# Mutating a minibinder against GTP cyclohydrolase 1

Our target is a bacterial GTP cyclohydrolase 1.

Target sequence: MDKDKIIEGVKLILEGIGEDPVREGLIETPERVAKMYEELVCGYNDSAGTHLEKRFAVENNDIVMEKDIEFYSLCEHHILPFYGRAAIAYIPNGEVIGLSKMARTVEVFAKRLQLQERLTAQIADAFMNELKPKGVMVLIEAEHMCMTMRGIKKPGTKTVTSIARGAFDGNEQLQNKFFRMLERR

Starting binder sequence: GPTEEEDEEESVLTFVLAIILGAAYVDARIRGASEEEKRSVKDAFLRTWARFLAAEARLAARQ

Backbone model:
């Protein structure tokens, strides 16, 4: 990513709408915007395989879930943010990973130009390919800042996607267990 | 009422401003800004996005 190009682009935008990009309230805006875009697209330079490499042996293959994994991403259609929480559950096949690595894996794919469905699938497939668990299920709940052209979503509306792989795929009992573990008391 | 050229300009400018405000809102969330600041930035984004959608609707009606 070329941060200087983004900084200059924002300055040109401000000038184009008739503002002064060097006035006190705006002088730092181009840098702030560029820094935020740099943060939101850094997943292109990262790899899920690296984060999922270190494993720990386990005797029990009981389901493991991490929920409320906060993420921020950019919708590829409008370059506007969508953000929310991910939940990942997997059934180990003799190995588990550290819980921080599940969140890092979400960031690899979230910090890109994305579609929520593709993001959900990429996370699930990374687990299946790298960790090779008996199964994985991923759910993403997110708010999208973009609206359809010629349509309006109410603010605060959340879009939910889910993907089931391996032992979860086609298994209603396991999927229901996933949703029960996701629920809060 | 606005001309077609005015609607086209409004559409482009509000779309680009929405991108700036979207980045500002995510920055406020990541920084843990106050609920008042987050609401203010989100409201500015929503007003700008509504202007964009209205301009787009007027352009579509001209066809």
């Amino acid at each position: 990513m070329d941060k200087d190009k983004i900084i200059e682009g924002v300055k040109l935008i401000l000038e184009g709408i008739g503002e002064d990009p060097v006035r006190e309230g705006l002088i730092e805006t181009p840098e702030r915007v560029a820094k935020m875009y740099e943060e939101l697209v850094c997943g292109y330079n990262d790899s899920a395989g690296t984060h999922l490499e270190k494993r720990f042996a386990v005797e029990n293959n009981d389901i493991v879930m991490e929920k409320d994994i906060e993420f921020y991403s950019l919708c590829e259609h409008h370059i506007l943010p969508f953000y929310g929480r991910a939940a990942i559950a997997y059934i180990p096949n003799g190995e588990v990973i550290g819980l921080s690595k599940m969140a890092r894996t979400v960031e690899v794919f979230a910090k890109r130009l994305q579609l929520q469905e593709r993001l959900t699938a990429q996370i699930a497939d990374a687990f299946m390919n790298e960790l090779k668990p008996k199964g994985v299920m991923v759910l993403i709940e997110a708010e999208h800042m973009c609206m359809t052209m010629r349509g309006i979503k109410k603010p605060g509306t959340k879009t939910v996607t889910s993907i089931a792989r391996g032992a979860f795929d086609g298994n209603e009992q396991l999927q229901n267990k996933f949703f029960r573990m996701l629920e809060r008391r | 009422g606005p001309t077609e050229e005015e609607d086209e300009e409004e559409s482009v400018l509000t779309f680009v401003l929405a991108i700036i405000l979207g980045a500002a809102y995510v920055d406020a969330r990541i920084r843990g800004a106050s609920e008042e600041e987050k609401r203010s930035v989100k409201d500015a984004f929503l007003r700008t996005w509504a202007r964009f959608l209205a301009a787009e609707a007027r352009l579509a009606a001209r066809q």

Every structure and outcome here comes from computational prediction, with nothing measured at the bench.

## A18I and I19F

We begin with A18I and I19F, in the binder's first helix, and predicted binding is weaker. Beforehand, A18 grazes target L80 and I19 rests against target Y37. The larger side chains may crowd the interface, but this candidate cannot be placed reliably, and we cannot blame either mutation alone.

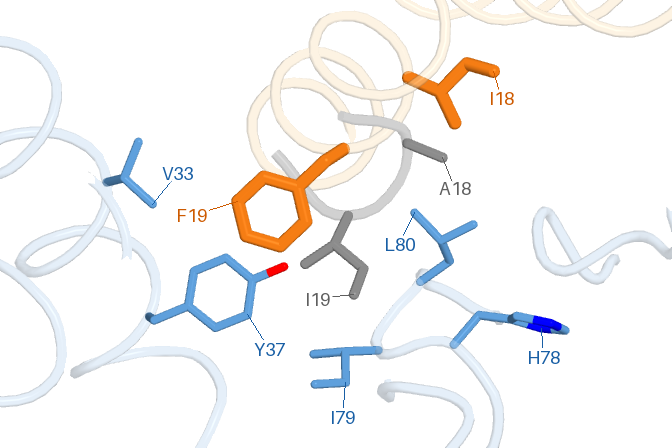
A18I and I19F with target V33, Y37, H78, I79 and L80, showing old side chains in gray, new ones in orange and target residues in blue. These views use one predicted model apiece and draw its polar contacts as dashes; the text follows the consensus of the predictions, so the two can differ.

## V26F

With V26F, predicted affinity falls relative to the start. The valine sits against target Y72 and P81. A phenyl ring may be too bulky there, though we have no trustworthy model of the complex to check.

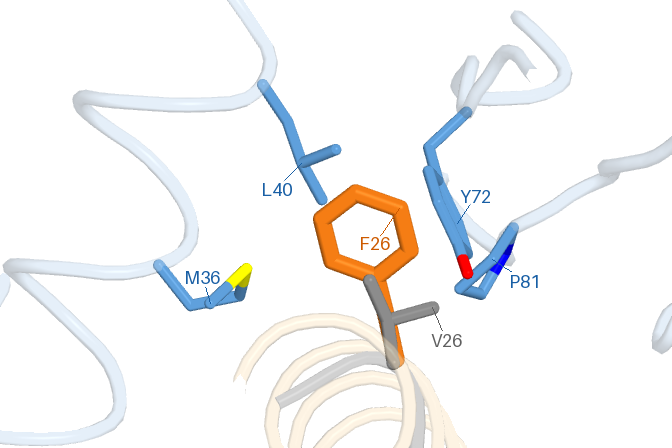
V26F laid onto the earlier pose, with target M36, L40, Y72 and P81.

## V16G

For V16G, the predicted effect is positive. Valine leans on target I13, whereas glycine hardly reaches it. Less contact does not itself explain a gain, but perhaps removing the side chain lets the helices settle together. We carry G16 forward.

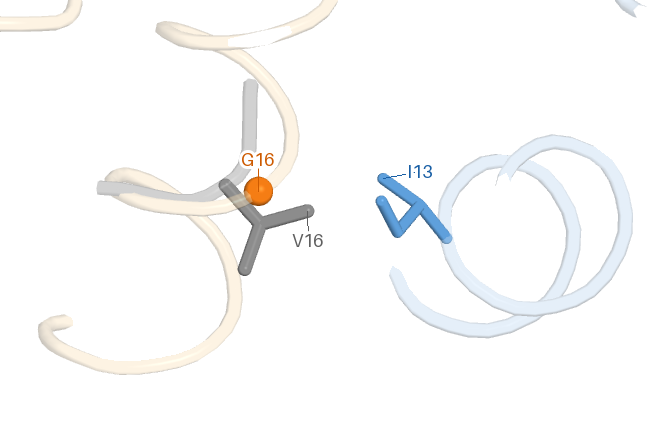
V16G beside target I13.

## F15H

Now we add F15H, and predicted binding is stronger. Both rings lie against H78 in a target loop, but histidine also hydrogen bonds to its backbone, which phenylalanine's side chain cannot do. That bond plausibly explains the gain. Elsewhere, binder I19 and F52 pick up target I79 and H78 respectively, while binder I30 loses target M36. We keep H15.

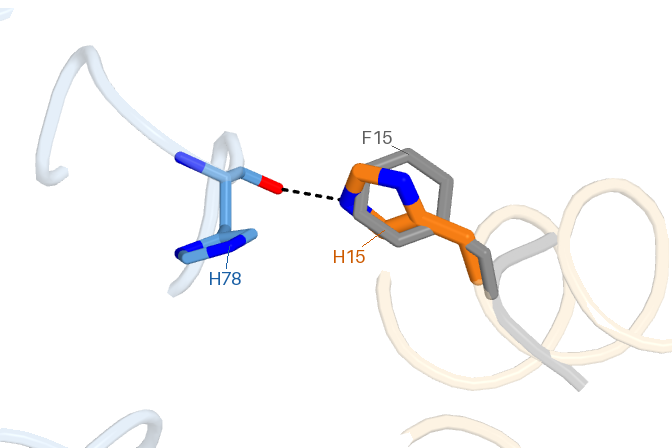
F15H beside target H78.

## G16Q

The G16Q candidate is expected to be a weaker binder than the best design so far. Glutamine restores contact with target I13, yet, like valine, it fares worse than glycine. This suggests that space is tight here, and G16 stays.

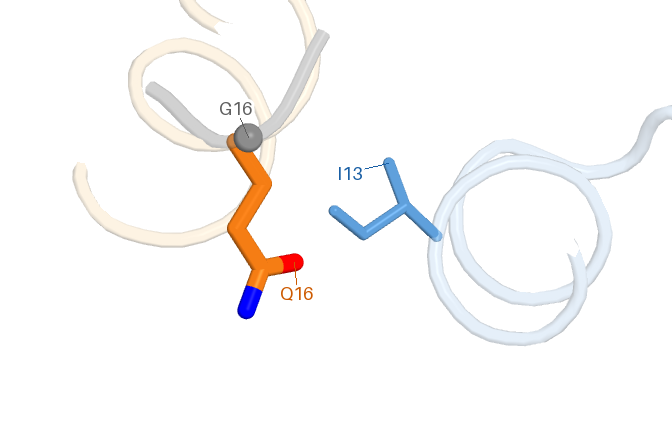
G16Q beside target I13.

## I19M and A24L

When I19M and A24L come together, predicted affinity rises. Methionine keeps position 19's contact with target I79 but gives up Y37. At position 24, alanine only skims target M36, while leucine reaches R32 and V33 on that helix.

Binder D27 also gains a salt bridge to target R32, and binder V26 and I30 now meet target M36. Fuller coverage of this helix may be the benefit, but we cannot divide the credit. Both mutations join the best design so far.

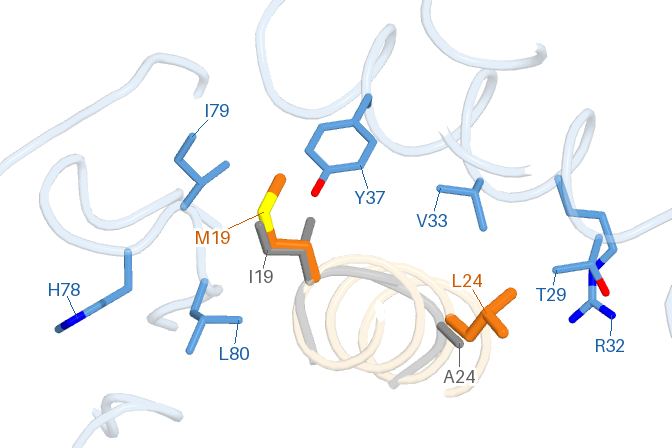
I19M and A24L with target residues including R32, V33, Y37 and I79.

## R29K

R29K leaves predicted binding essentially unchanged. Lysine still lies along target Y72 and Y83 but lacks arginine's hydrogen bond to Y72, and the salt bridge from binder D27 to target R32 becomes a simple contact. Neither polar link seems indispensable, but with no gain we retain R29.

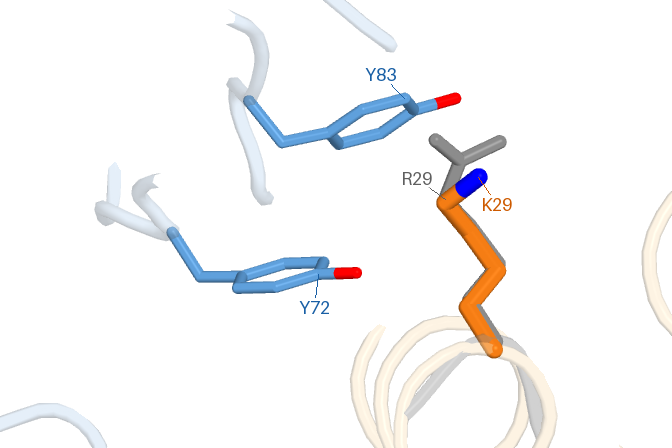
R29K with target Y72 and Y83.

## A23E

With A23E, predicted binding is much weaker. Alanine nestles against target M36 and Y37, and glutamate extends to V33 and L40 as well. It likely pays heavily for burying a charge among these largely nonpolar side chains. Binder V26 also loses target M36, and binder D27 loses its salt bridge. We keep alanine.

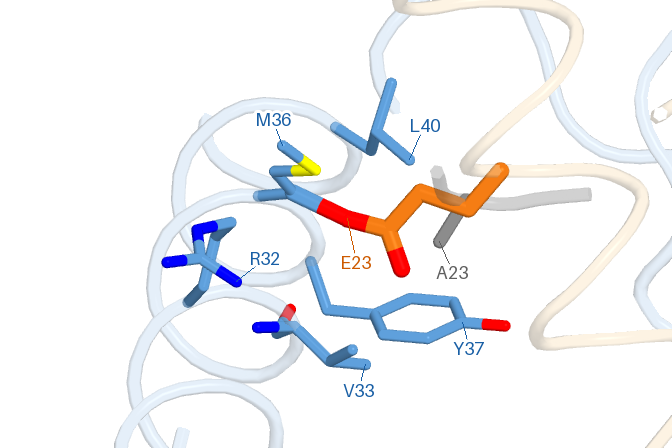
A23E with target R32, V33, M36, Y37 and L40.

## L53H

In the binder's second helix, L53H has a neutral predicted effect. Leucine just brushes target R150, while histidine settles against target M149. The new contact brings no evident benefit, so we leave it behind.

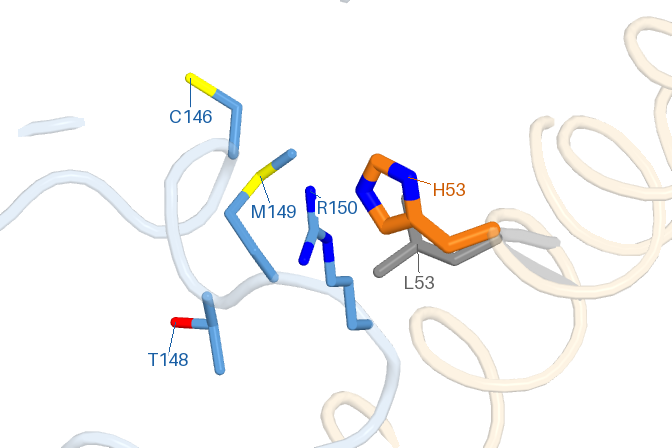
L53H with target C146, T148, M149 and R150.

## V26L

Predicted affinity holds about level with V26L. Leucine keeps valine's contacts with target M36, L40, Y72 and P81 and adds Y83. Binder L24 gains target T29, but binder D27 loses target M36 and binder R29 loses its hydrogen bond. The site seems to tolerate a slightly larger aliphatic group better than an aromatic ring. V26 stays.

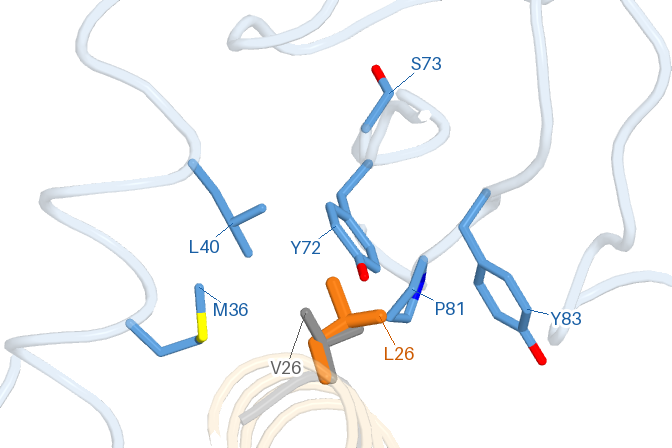
V26L with target M36, L40, Y72, S73, P81 and Y83.

## L53F

For L53F, predicted binding is about the same. Like histidine, phenylalanine trades a glancing touch on target R150 for contact with M149. Such different side chains performing alike suggests that this position contributes little, and we retain leucine.

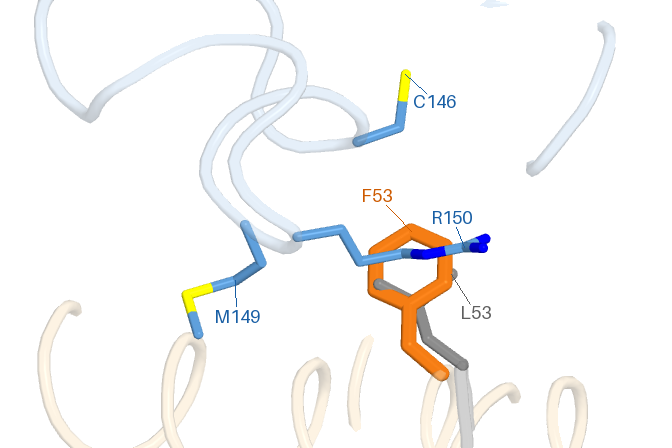
L53F with target C146, M149 and R150.

## L17I

The L17I candidate is expected to bind about as well as the best design so far. The new side chain keeps contact with the target's own I17 and adds target I13, while binder L13 also reaches target I17. Either hydrophobic isomer appears adequate, so L17 remains.

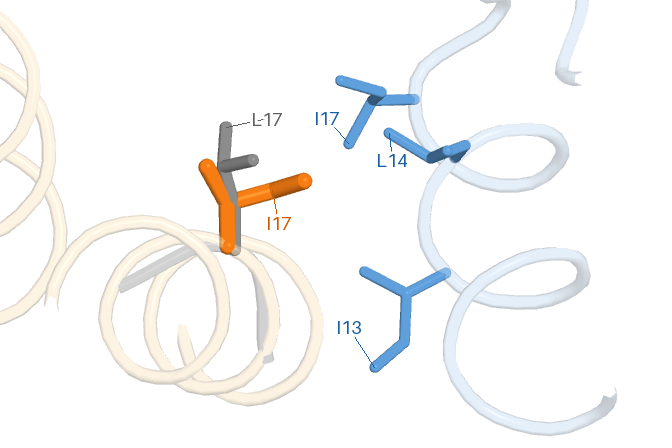
Binder mutation L17I with target I13, L14 and I17.

## F52Y

F52Y makes no appreciable difference to predicted binding. Either ring rests on target H78, and the added hydroxyl finds no hydrogen bond with the target. We stay with phenylalanine.

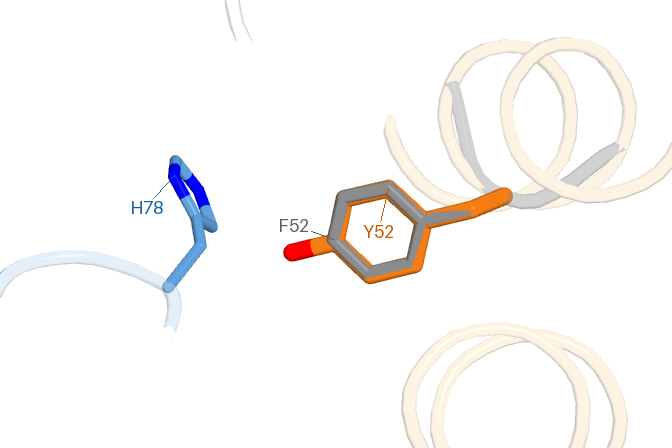
F52Y beside target H78.

## F45V

With F45V, the predicted effect is neutral. The smaller valine holds on to target M145 but no longer reaches L80. Binder W49 loses its hydrogen bond to the backbone of target C146, and binder F52 leaves target H78. The contacts do not explain why these losses cost so little. We keep F45.

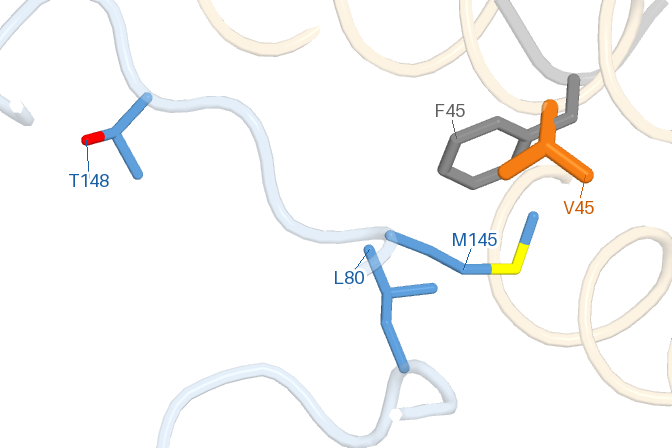
F45V with target L80, M145 and T148.

## A18L and R31W

Pair A18L with R31W, and predicted binding is reduced. Leucine presses against target L80, which alanine only grazes. Tryptophan removes a positive charge near target R32 but finds no lasting contact of its own.

Meanwhile, binder W49 loses both target H78 and its hydrogen bond to target C146. Bulk at position 18 may disturb this region, which would also fit the A18I candidate, but neither case isolates it. We take neither mutation.

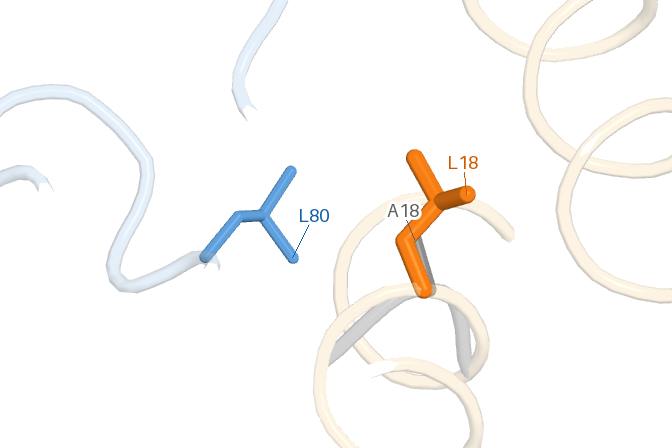
A18L beside target L80.

## D27E and R29P

For D27E with R29P, the predicted effect is negative. Glutamate preserves aspartate's salt bridge to target R32 and its contact with M36. Proline loses arginine's hold on target Y72 and Y83, and binder I30 and Y25 lose those rings too. Since proline also tends to disrupt helices, it is the likelier cause, though untested alone. We drop both mutations.

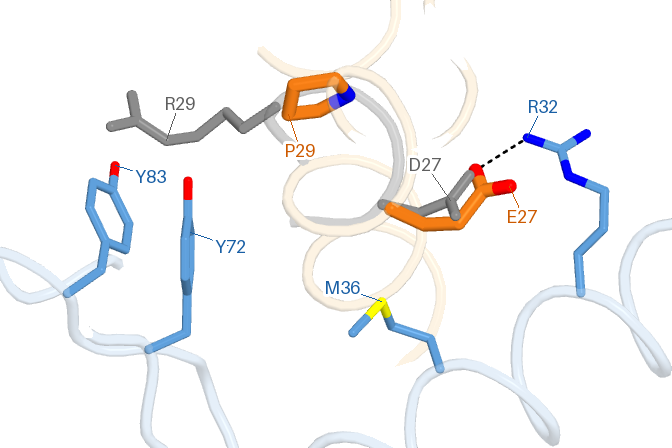
D27E and R29P with target R32, M36, Y72 and Y83.

## L17P and V26E

With L17P and V26E, predicted affinity falls sharply. Beforehand, L17 touches target I17, and V26 sits among target M36, L40, Y72 and P81. No reliable bound arrangement emerges for this candidate. Proline may distort the helix, glutamate may put charge into a hydrophobic site, or both, and we keep neither.

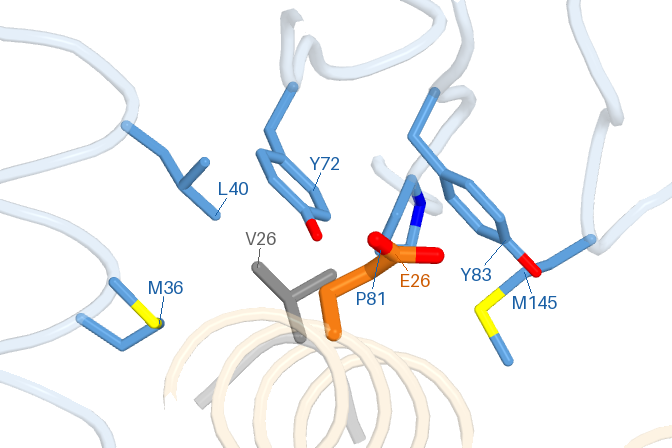
V26E laid onto the earlier pose, with target M36, L40, Y72, P81, Y83 and M145.

## L13H

After L13H, predicted binding is effectively unchanged. Leucine touches target G16, and histidine adds a hydrogen bond to that backbone plus contact with target I17. The bond may merely replace one with water, so L13 stays.

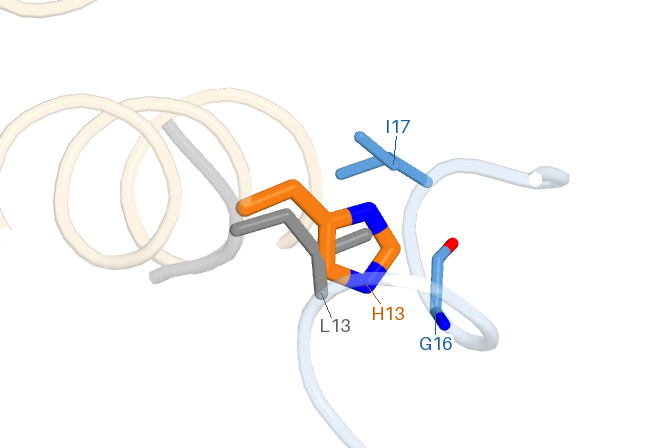
L13H with target G16 and I17.

## V16G, F15H, I19M and A24L together

The best design overall carries these four mutations and is expected to be a much stronger binder than the start.

Its sequence: GPTEEEDEEESVLTHGLAMILGALYVDARIRGASEEEKRSVKDAFLRTWARFLAAEARLAARQ

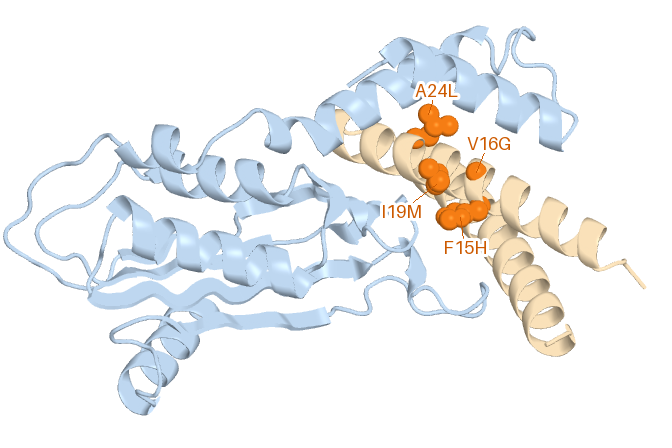
The whole final complex, with the target in pale blue, the binder in pale orange and side chains that differ from the start as orange spheres.

So what does this target want? Along the binder's first helix, the predictions favor a hydrophobic face. I20 meets target V10, I13 and L14, while M19 and L24, favored as a pair, reach target I79, R32 and V33. Valine or leucine suits position 26. The predictions also favor very small residues, glycine at 16 and alanine at 23, and a histidine at 15 that can hydrogen bond to the backbone of target H78.

Around that face, the modelled interface uses binder Y25, F45 and W49 to cover target L80, Y83, M145 and C146, although valine serves at 45. Arginine or lysine at 29 lies along the target's tyrosines, and binder D27 and K42 pair with target R32 and E143. Positions 13, 52 and 53 tolerate the alternatives tried, as does 17 with isoleucine.

The predictions argue against glutamate at 23, phenylalanine at 26, and valine or glutamine at 16. Less certainly, because those mutations come in pairs, they also discourage bulk at 18, charge at 26 and proline within the first helix.